A minibinder against a Pseudomonas type III secretion protein

The binder covered a largely helical surface of a type III secretion protein from Pseudomonas. One long target helix presented a strip of alanines and leucines, a second nonpolar patch lay beside a phenylalanine in a loop, and lysines, arginines and glutamates were scattered along both.

Target sequence: MNQQRIMPWIDLLPGVVTTDLQQRRDTIQELTRQAAEATHKAQLLTRQAEQLRERANLSACSLEGDAKGKFSAEAVEKAKSLAYPPR

Starting binder, 91 residues: SSYLERVRELGEDVLEIAKVVREETADSASPESKAAIEELISLLEQLIEASENGASVNEIKDILSEISQAADESDPFILMFAVAAMIEQIV

Folding the sequences together gives this model.
């Protein structure tokens, strides 16, 4: 697959003057690639979190009821705080 | 206030839960569950260290994916719930 460079007119400029522009263009291009990668990973993580919630079969409102007697009150309260942070 | 500071705080909260759960299930957990819980704890420590060392967003997301996988393999559903909540707040 052939990937086109952004701002290709920079390659047509003469000499040492173009080196700074080429470096800035390459930096922008790399940051764009990293942003796209992060977006893709965020989408996958959102799906993974949904799957974990389904496996846990819990809501915050039922956490105390479903976990009572199975886990300490300390663990249950910490999990609630994580799920419903103040403000 | 930074993204990494929030990641560290959330990671420490989940790590605390995982350590308590490890102690509470030590007598009843299968060898497979124990291994997954130990892996989860190790990955949470790695997440915290990465956040303290200025890791990139992509590096953080890679560790979170491994954490999700370890939580899915653990037996205690409270760990699955806690990890899901952490991921939702970071992502």
């Amino acid at each position: 697959m052939n990937q086109q460079r952004i701002m290709p007119w920079i390659d047509l400029l003469p000499g040492v003057v173009t080196t700074d522009l080429q470096q800035r263009r390459d930096t922008i291009q790399e940051l764009t690639r990293q942003a796209a990668e992060a977006t893709h990973k965020a989408q996958l993580l959102t799906r993974q979190a949904e799957q974990l919630r389904e496996r846990a079969n819990l809501s915050a409102c039922s956490l105390e009821g479903d976990a009572k007697g199975k886990f300490s009150a300390e663990a249950v309260e910490k999990a609630k705080s994580l799920a419903y942070p103040p403000r | 206030s930074s993204y990494l500071e929030r990641v560290r705080e959330l990671g420490e909260d989940v790590l605390e839960i995982a350590k308590v759960v490890r102690e509470e299930t030590a007598d009843s957990a299968s060898p497979e569950s124990k291994a997954a819980i130990e892996e989860l704890i190790s990955l949470l420590e790695q997440l915290i260290e990465a956040s303290e060392n200025g890791a990139s967003v992509n590096e953080i997301k890679d560790i979170l994916s491994e954490i999700s996988q370890a939580a899915d393999e653990s037996d205690p559903f409270i760990l699955m719930f806690a990890v899901a909540a952490m991921i939702e707040q970071i992502v």

Every verdict on binding came from a computed assessment of the interface, and the structures were likewise predicted rather than measured.

At the start, the binder's third helix ran along the target from Q34 to R55, while its first helix lay against target F71, S72, K78 and A79. Its fourth helix reached both regions through F77, I78, M80 and F81. Each variant was made from the best design so far, called the parent sequence, and its swaps were kept only if it ranked higher.

Following V21P/K61A/I78V/A84P, the binder was predicted to bind far less tightly than the parent sequence. The shorter V78 kept target F71 but lost A75, V76 and A79, and A61 retained only target K41. Both prolines still touched the target, but they sat within helices, where proline cannot donate a backbone hydrogen bond. Lost packing and helix strain were both plausible causes.

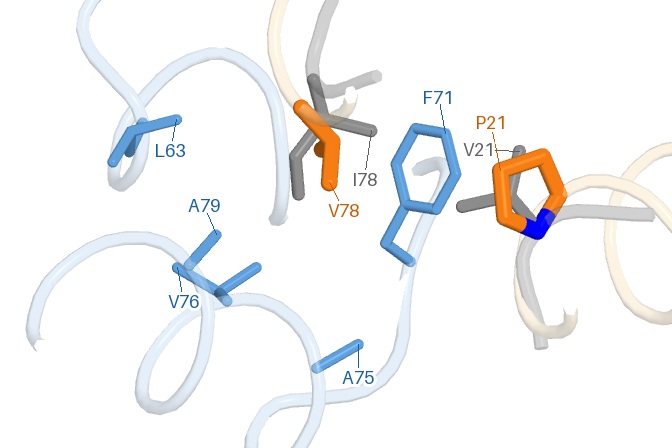
I78V and V21P near target F71, A75, V76 and A79, with old side chains gray, new ones orange and target residues blue. These views use one predicted model apiece and draw its polar contacts as dashes; the text counts only contacts that most of the models share.

The binder bearing V20L/S65H/F77E/A82S outperformed the parent sequence in the prediction and took its place. In the first helix, L20 packed against target E74, A75 and K78, where valine had hardly reached the surface. In the fourth, E77 still lay against target A56 and L58 and added a salt bridge to K70. H65 preserved the hydrogen bond to target Q48, S82 remained marginal, and binder D13 lost its bridge to target K78. The longer leucine and the new charge pair were the likeliest contributors, though neither was tested alone.

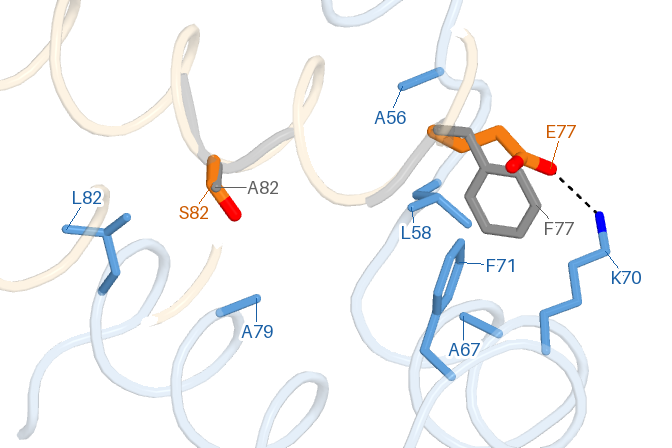
F77E and A82S with target A56, L58, K70, A79 and L82.

I78L versus the parent sequence came out stronger in predicted binding, and the swap was carried forward. Leucine in the fourth helix met the same target residues as isoleucine: F71, A75, V76 and A79. The contacts therefore did not explain the gain, although moving the branch away from the backbone may have suited the helix or the shape of this nonpolar patch.

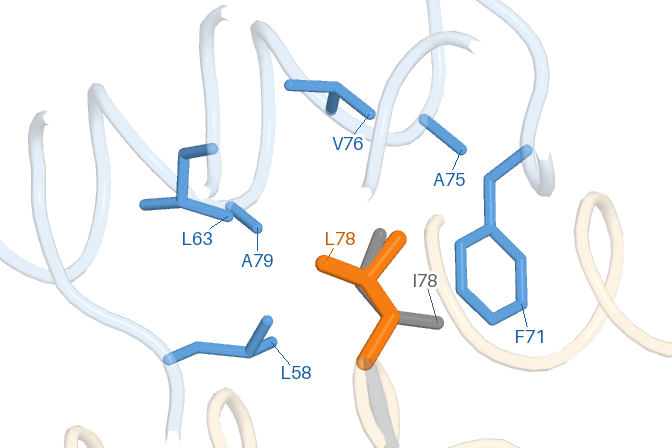
I78L among target F71, A75, V76 and A79.

Given L20I/L64M/E77R/V91A, binding was expected to be greatly diminished. R77 made hydrogen bonds to the target backbone at A56 and N57, but put a positive charge beside K70, where glutamate had formed a salt bridge. I20 lost target K78, the terminal A91 lost target A42, and M64 stayed on target L45. Repulsion and thinner packing probably outweighed the new bonds.

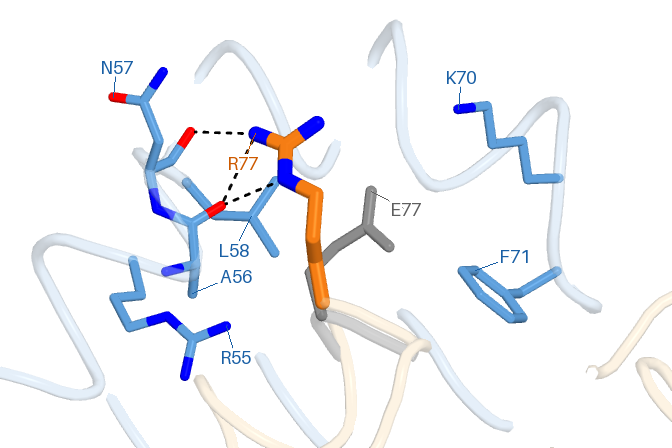
E77R beside target A56, N57, L58 and K70.

A71I yielded a binder predicted to grip the target far less firmly than the parent sequence. Alanine in the third helix had rested against target L52, and with isoleucine there the complex could not be modelled reliably. This single swap suggested that the helices approached too closely to admit a larger, branched side chain.

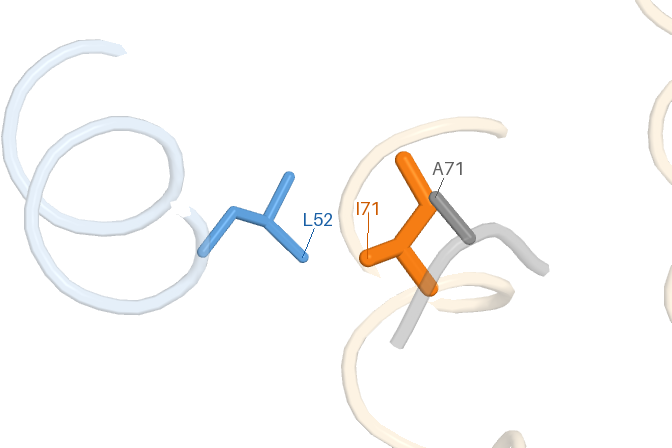
A71I beside target L52, with the variant laid onto the parent's pose.

Following N58E/S68I/P76F/F81Y, predicted binding was much looser. E58 gained a salt bridge to target K41 but gave up asparagine's hydrogen bonds to the target backbone at Q34 and A38. Y81 picked up target S59 while losing R53, A83 and Y84, perhaps shifting to accommodate its hydroxyl. I68 and F76 kept their predecessors' partners, which made binder positions 58 and 81 the likelier sources of the loss.

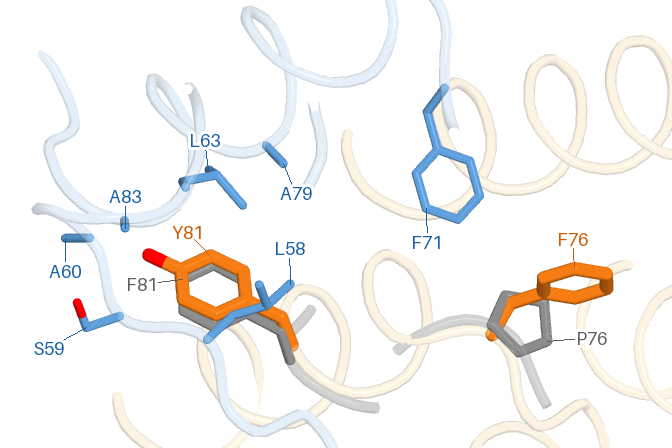
F81Y and P76F with target L58, S59, L63, F71 and A79.

The binder bearing V14A/L20F/N58D/F81Y fell far short of the parent sequence in the calculation, and no dependable placement emerged. In the parent, V14 had only grazed target L82, but L20 had covered target E74, A75 and K78, N58 had bonded to the target backbone, and F81 had filled a broad, mostly nonpolar site. Aspartate lacks asparagine's hydrogen bond donor, and both new aromatic residues added bulk, so several explanations remained open.

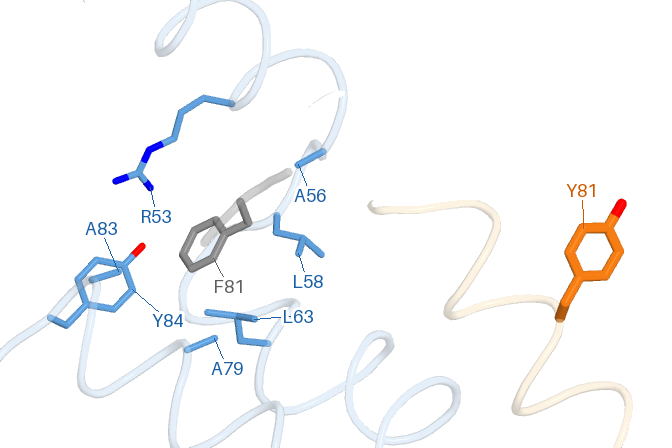
F81Y near target R53, L58, L63 and Y84, with the variant laid onto the parent's pose.

P76Q versus the parent sequence was about equivalent in predicted binding and was not kept. The loop proline had leaned on target F71, whereas glutamine only brushed K70 and F71. Neighbouring binder D75 gained a salt bridge to target R55, so the proline contact was perhaps either minor or compensated.

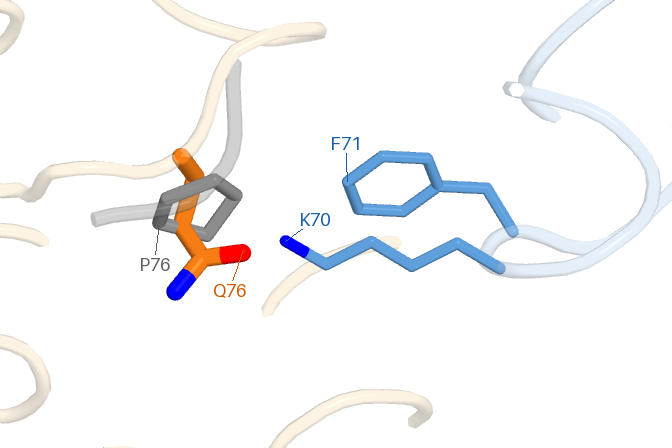
P76Q beside target K70 and F71.

Given E24R/N58S/L78M/A84L, the expectation was sharply reduced binding, with no trustworthy structure to inspect. The swaps replaced E24, which had hydrogen bonded to target S72, along with the backbone-binding N58 and the leucine on the target F71 patch. They also put bulk where binder A84 had fitted against target A49, L52 and R53. Any of these could have contributed.

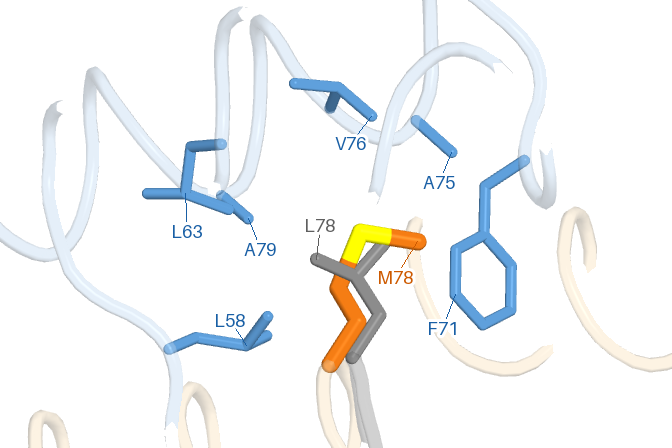
L78M near target F71, A75, V76 and A79, with the variant superposed on the parent's pose.

D72N yielded a binder modelled as gripping about as firmly as the parent sequence, which was retained. Asparagine in the third helix kept the packing against target L52 and R55 and the backbone hydrogen bond to R55. A further hydrogen bond replaced the salt bridge, suggesting that a neutral polar partner served this arginine about as well as a charged one.

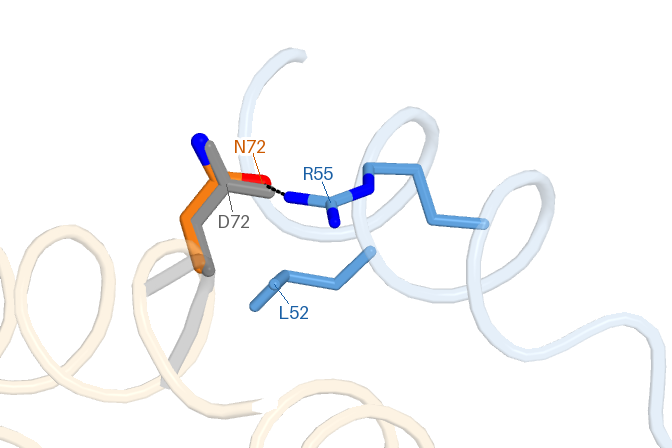
D72N with target L52 and R55.

Following D13N/E16S/L78M/A84P, the binder was expected to bind much less tightly, and its position on the target was uncertain. D13 had scarcely touched the target, but E16 had supplied a salt bridge to target K78 that serine could not make. In the fourth helix, methionine replaced a well-packed leucine and proline threatened the backbone. Both had appeared in earlier poorly ranked variants, though never alone.

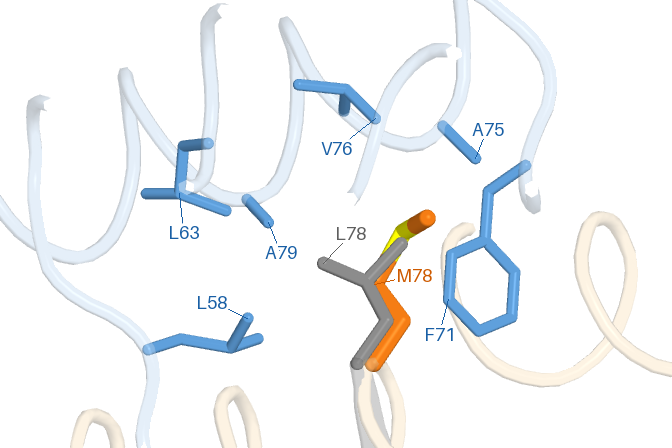
L78M with target L58, L63, F71 and A79, the variant overlaid on the parent's pose.

The binder bearing L20K/H65S/P76N/L78I underperformed the parent sequence in the prediction. K20 formed a salt bridge with target E74 but left A75 and K78, while I78 touched only target F71. N76 largely withdrew from that phenylalanine, and S65 kept the bond to target Q48. Binder V21 and E24 also lost contacts. The new charge pair apparently could not repay the lost packing, and the result agreed with the earlier preference for leucine at binder position 78.

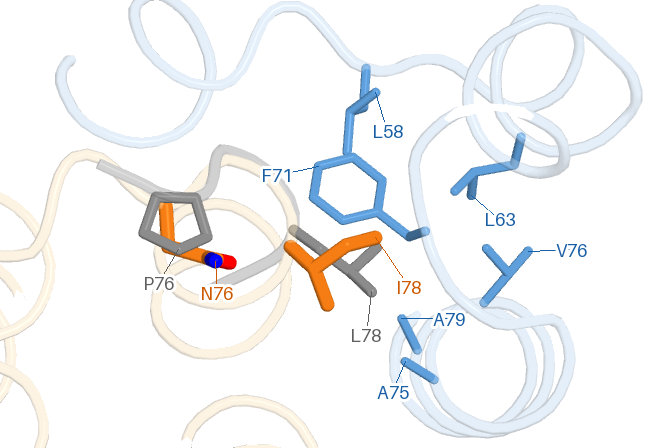
L78I and P76N near target F71, A75, V76 and A79.

P76T, set against the parent sequence, was computed to be roughly equivalent, so proline stayed. Threonine maintained the contact with target F71, and binder D75 again bridged to target R55, while some fourth-helix packing on target V76 and L52 slipped. Like the glutamine variant, this suggested a tolerant loop position.

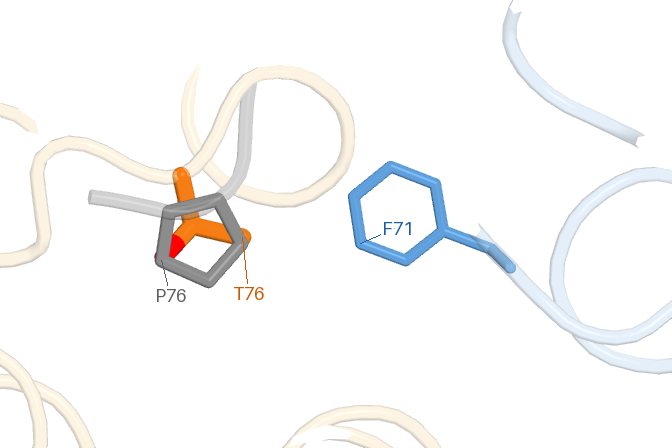
P76T beside target F71.

Given K61Y, predicted binding dropped steeply. Lysine in the third helix had lain across target A38, K41 and L45, contributing packing without a salt bridge. No reliable complex was obtained with tyrosine, so the cause was unclear, but a rigid ring may not have fitted where a slender, flexible chain had.

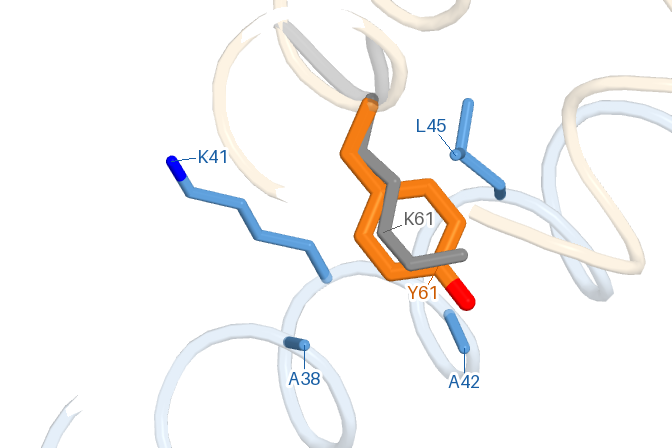
K61Y near target A38, K41, A42 and L45, with the variant laid onto the parent's pose.

L10F/L20M/H65F/A85V yielded a binder with a far weaker predicted grip. M20 kept only target A75, and F65 could not hydrogen bond to target Q48. F10 made no consistent contact, while V85 stayed on target L82 and A83. Binder N58 also lost its bonds to the target backbone, suggesting a disturbance that spread along the third helix but could not be traced to one swap.

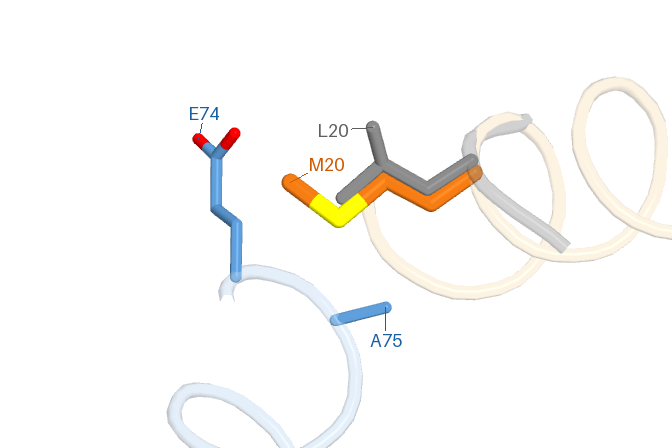
L20M beside target E74 and A75, with the parent laid onto the variant's pose.

Following S82L, the binder was predicted to hold the target far less tightly. Serine in the fourth helix had only skimmed target A79 and L82, and leucine packed against both. However, the first helix's contacts rearranged: despite some gains, binder I17 lost target A79, and binder L20 lost target A75 and K78. The larger side chain may have acted as a wedge, making its own contacts at its neighbours' expense.

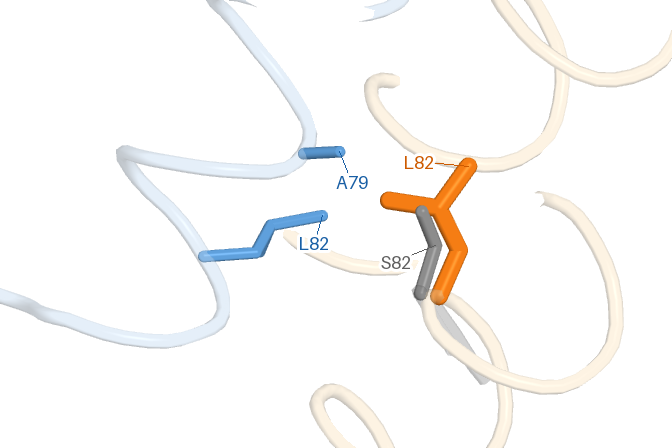
Binder S82L against target A79 and L82.

The binder bearing F81E ranked below the parent sequence in modelled binding. Glutamate still packed against target R53 and L58 and formed a salt bridge with R53, but lost L63, A79, A83 and Y84. A charge pair at the edge of this site seemed a poor exchange for a ring that filled it.

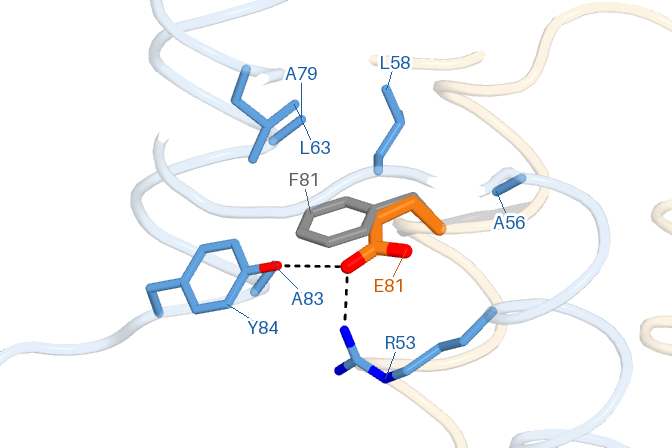
F81E among target R53, L58, L63, A79, A83 and Y84.

L78Y versus the parent sequence was far weaker in predicted binding. Tyrosine retained target F71 and A79 but lost A75 and V76, and nearby binder E77 and F81 each lost some packing. The patch probably could not seat a large ring with a polar tip without displacing the surrounding side chains.

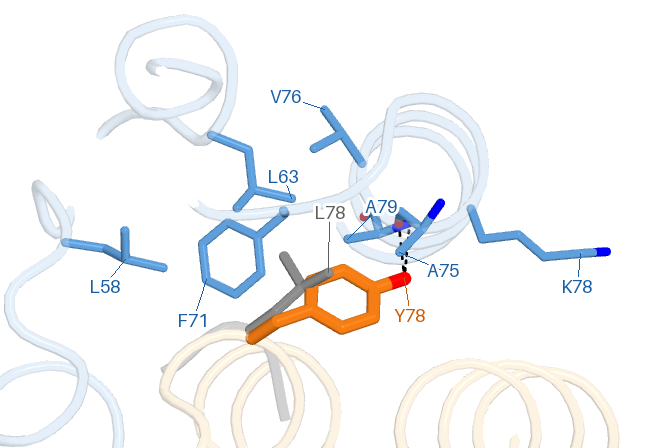
L78Y with target F71, A75, V76 and A79.

Given S68T, binding was expected to be essentially unaltered, and the parent sequence stood. Threonine in the third helix added a hydrogen bond to target Q48 and packing against L52. Binder D72, M80 and A84 each lost some packing nearby, which may have cancelled the local gain.

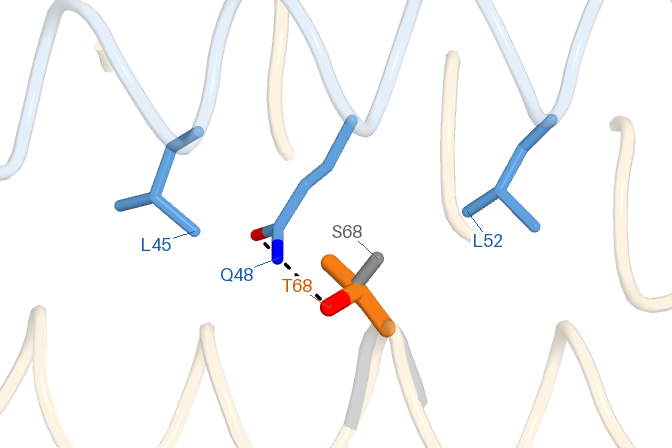
S68T beside target L45, Q48 and L52.

The best design overall carried V20L/S65H/F77E/I78L/A82S. It ranked far above the starting binder, and its interface was predicted with confidence.

Final sequence: SSYLERVRELGEDVLEIAKLVREETADSASPESKAAIEELISLLEQLIEASENGASVNEIKDILHEISQAADESDPELLMFSVAAMIEQIV

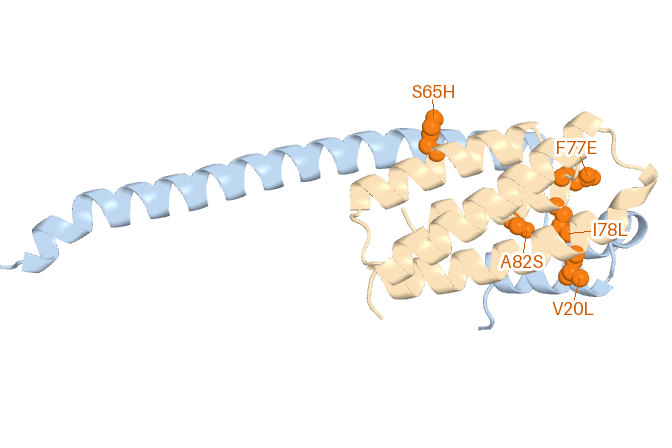
The final complex, with the target pale blue, the binder pale orange and side chains that differ from the start as orange spheres.

The predictions favored an interface built around the binder's fourth helix, with leucine at position 78 against target F71, A75, V76 and A79, and phenylalanine at 81 reaching from target R53 and L58 to A83 and Y84. Single swaps supported both choices. On the weaker evidence of combined swaps, they also favored an acidic residue at binder position 77 facing target K70, leucine at 20, and hydrogen bonding side chains at 24, 58 and 65. Binder positions 68, 72 and 76 accepted modest polar replacements.

The clearest thing to avoid was added bulk at close approaches, since the predictions preferred small residues at binder positions 71 and 82, lysine over tyrosine at 61, and leucine over tyrosine at 78. Variants with prolines inside helices also fared poorly, as did those that gained a salt bridge at the cost of nonpolar packing at binder position 20 or 81.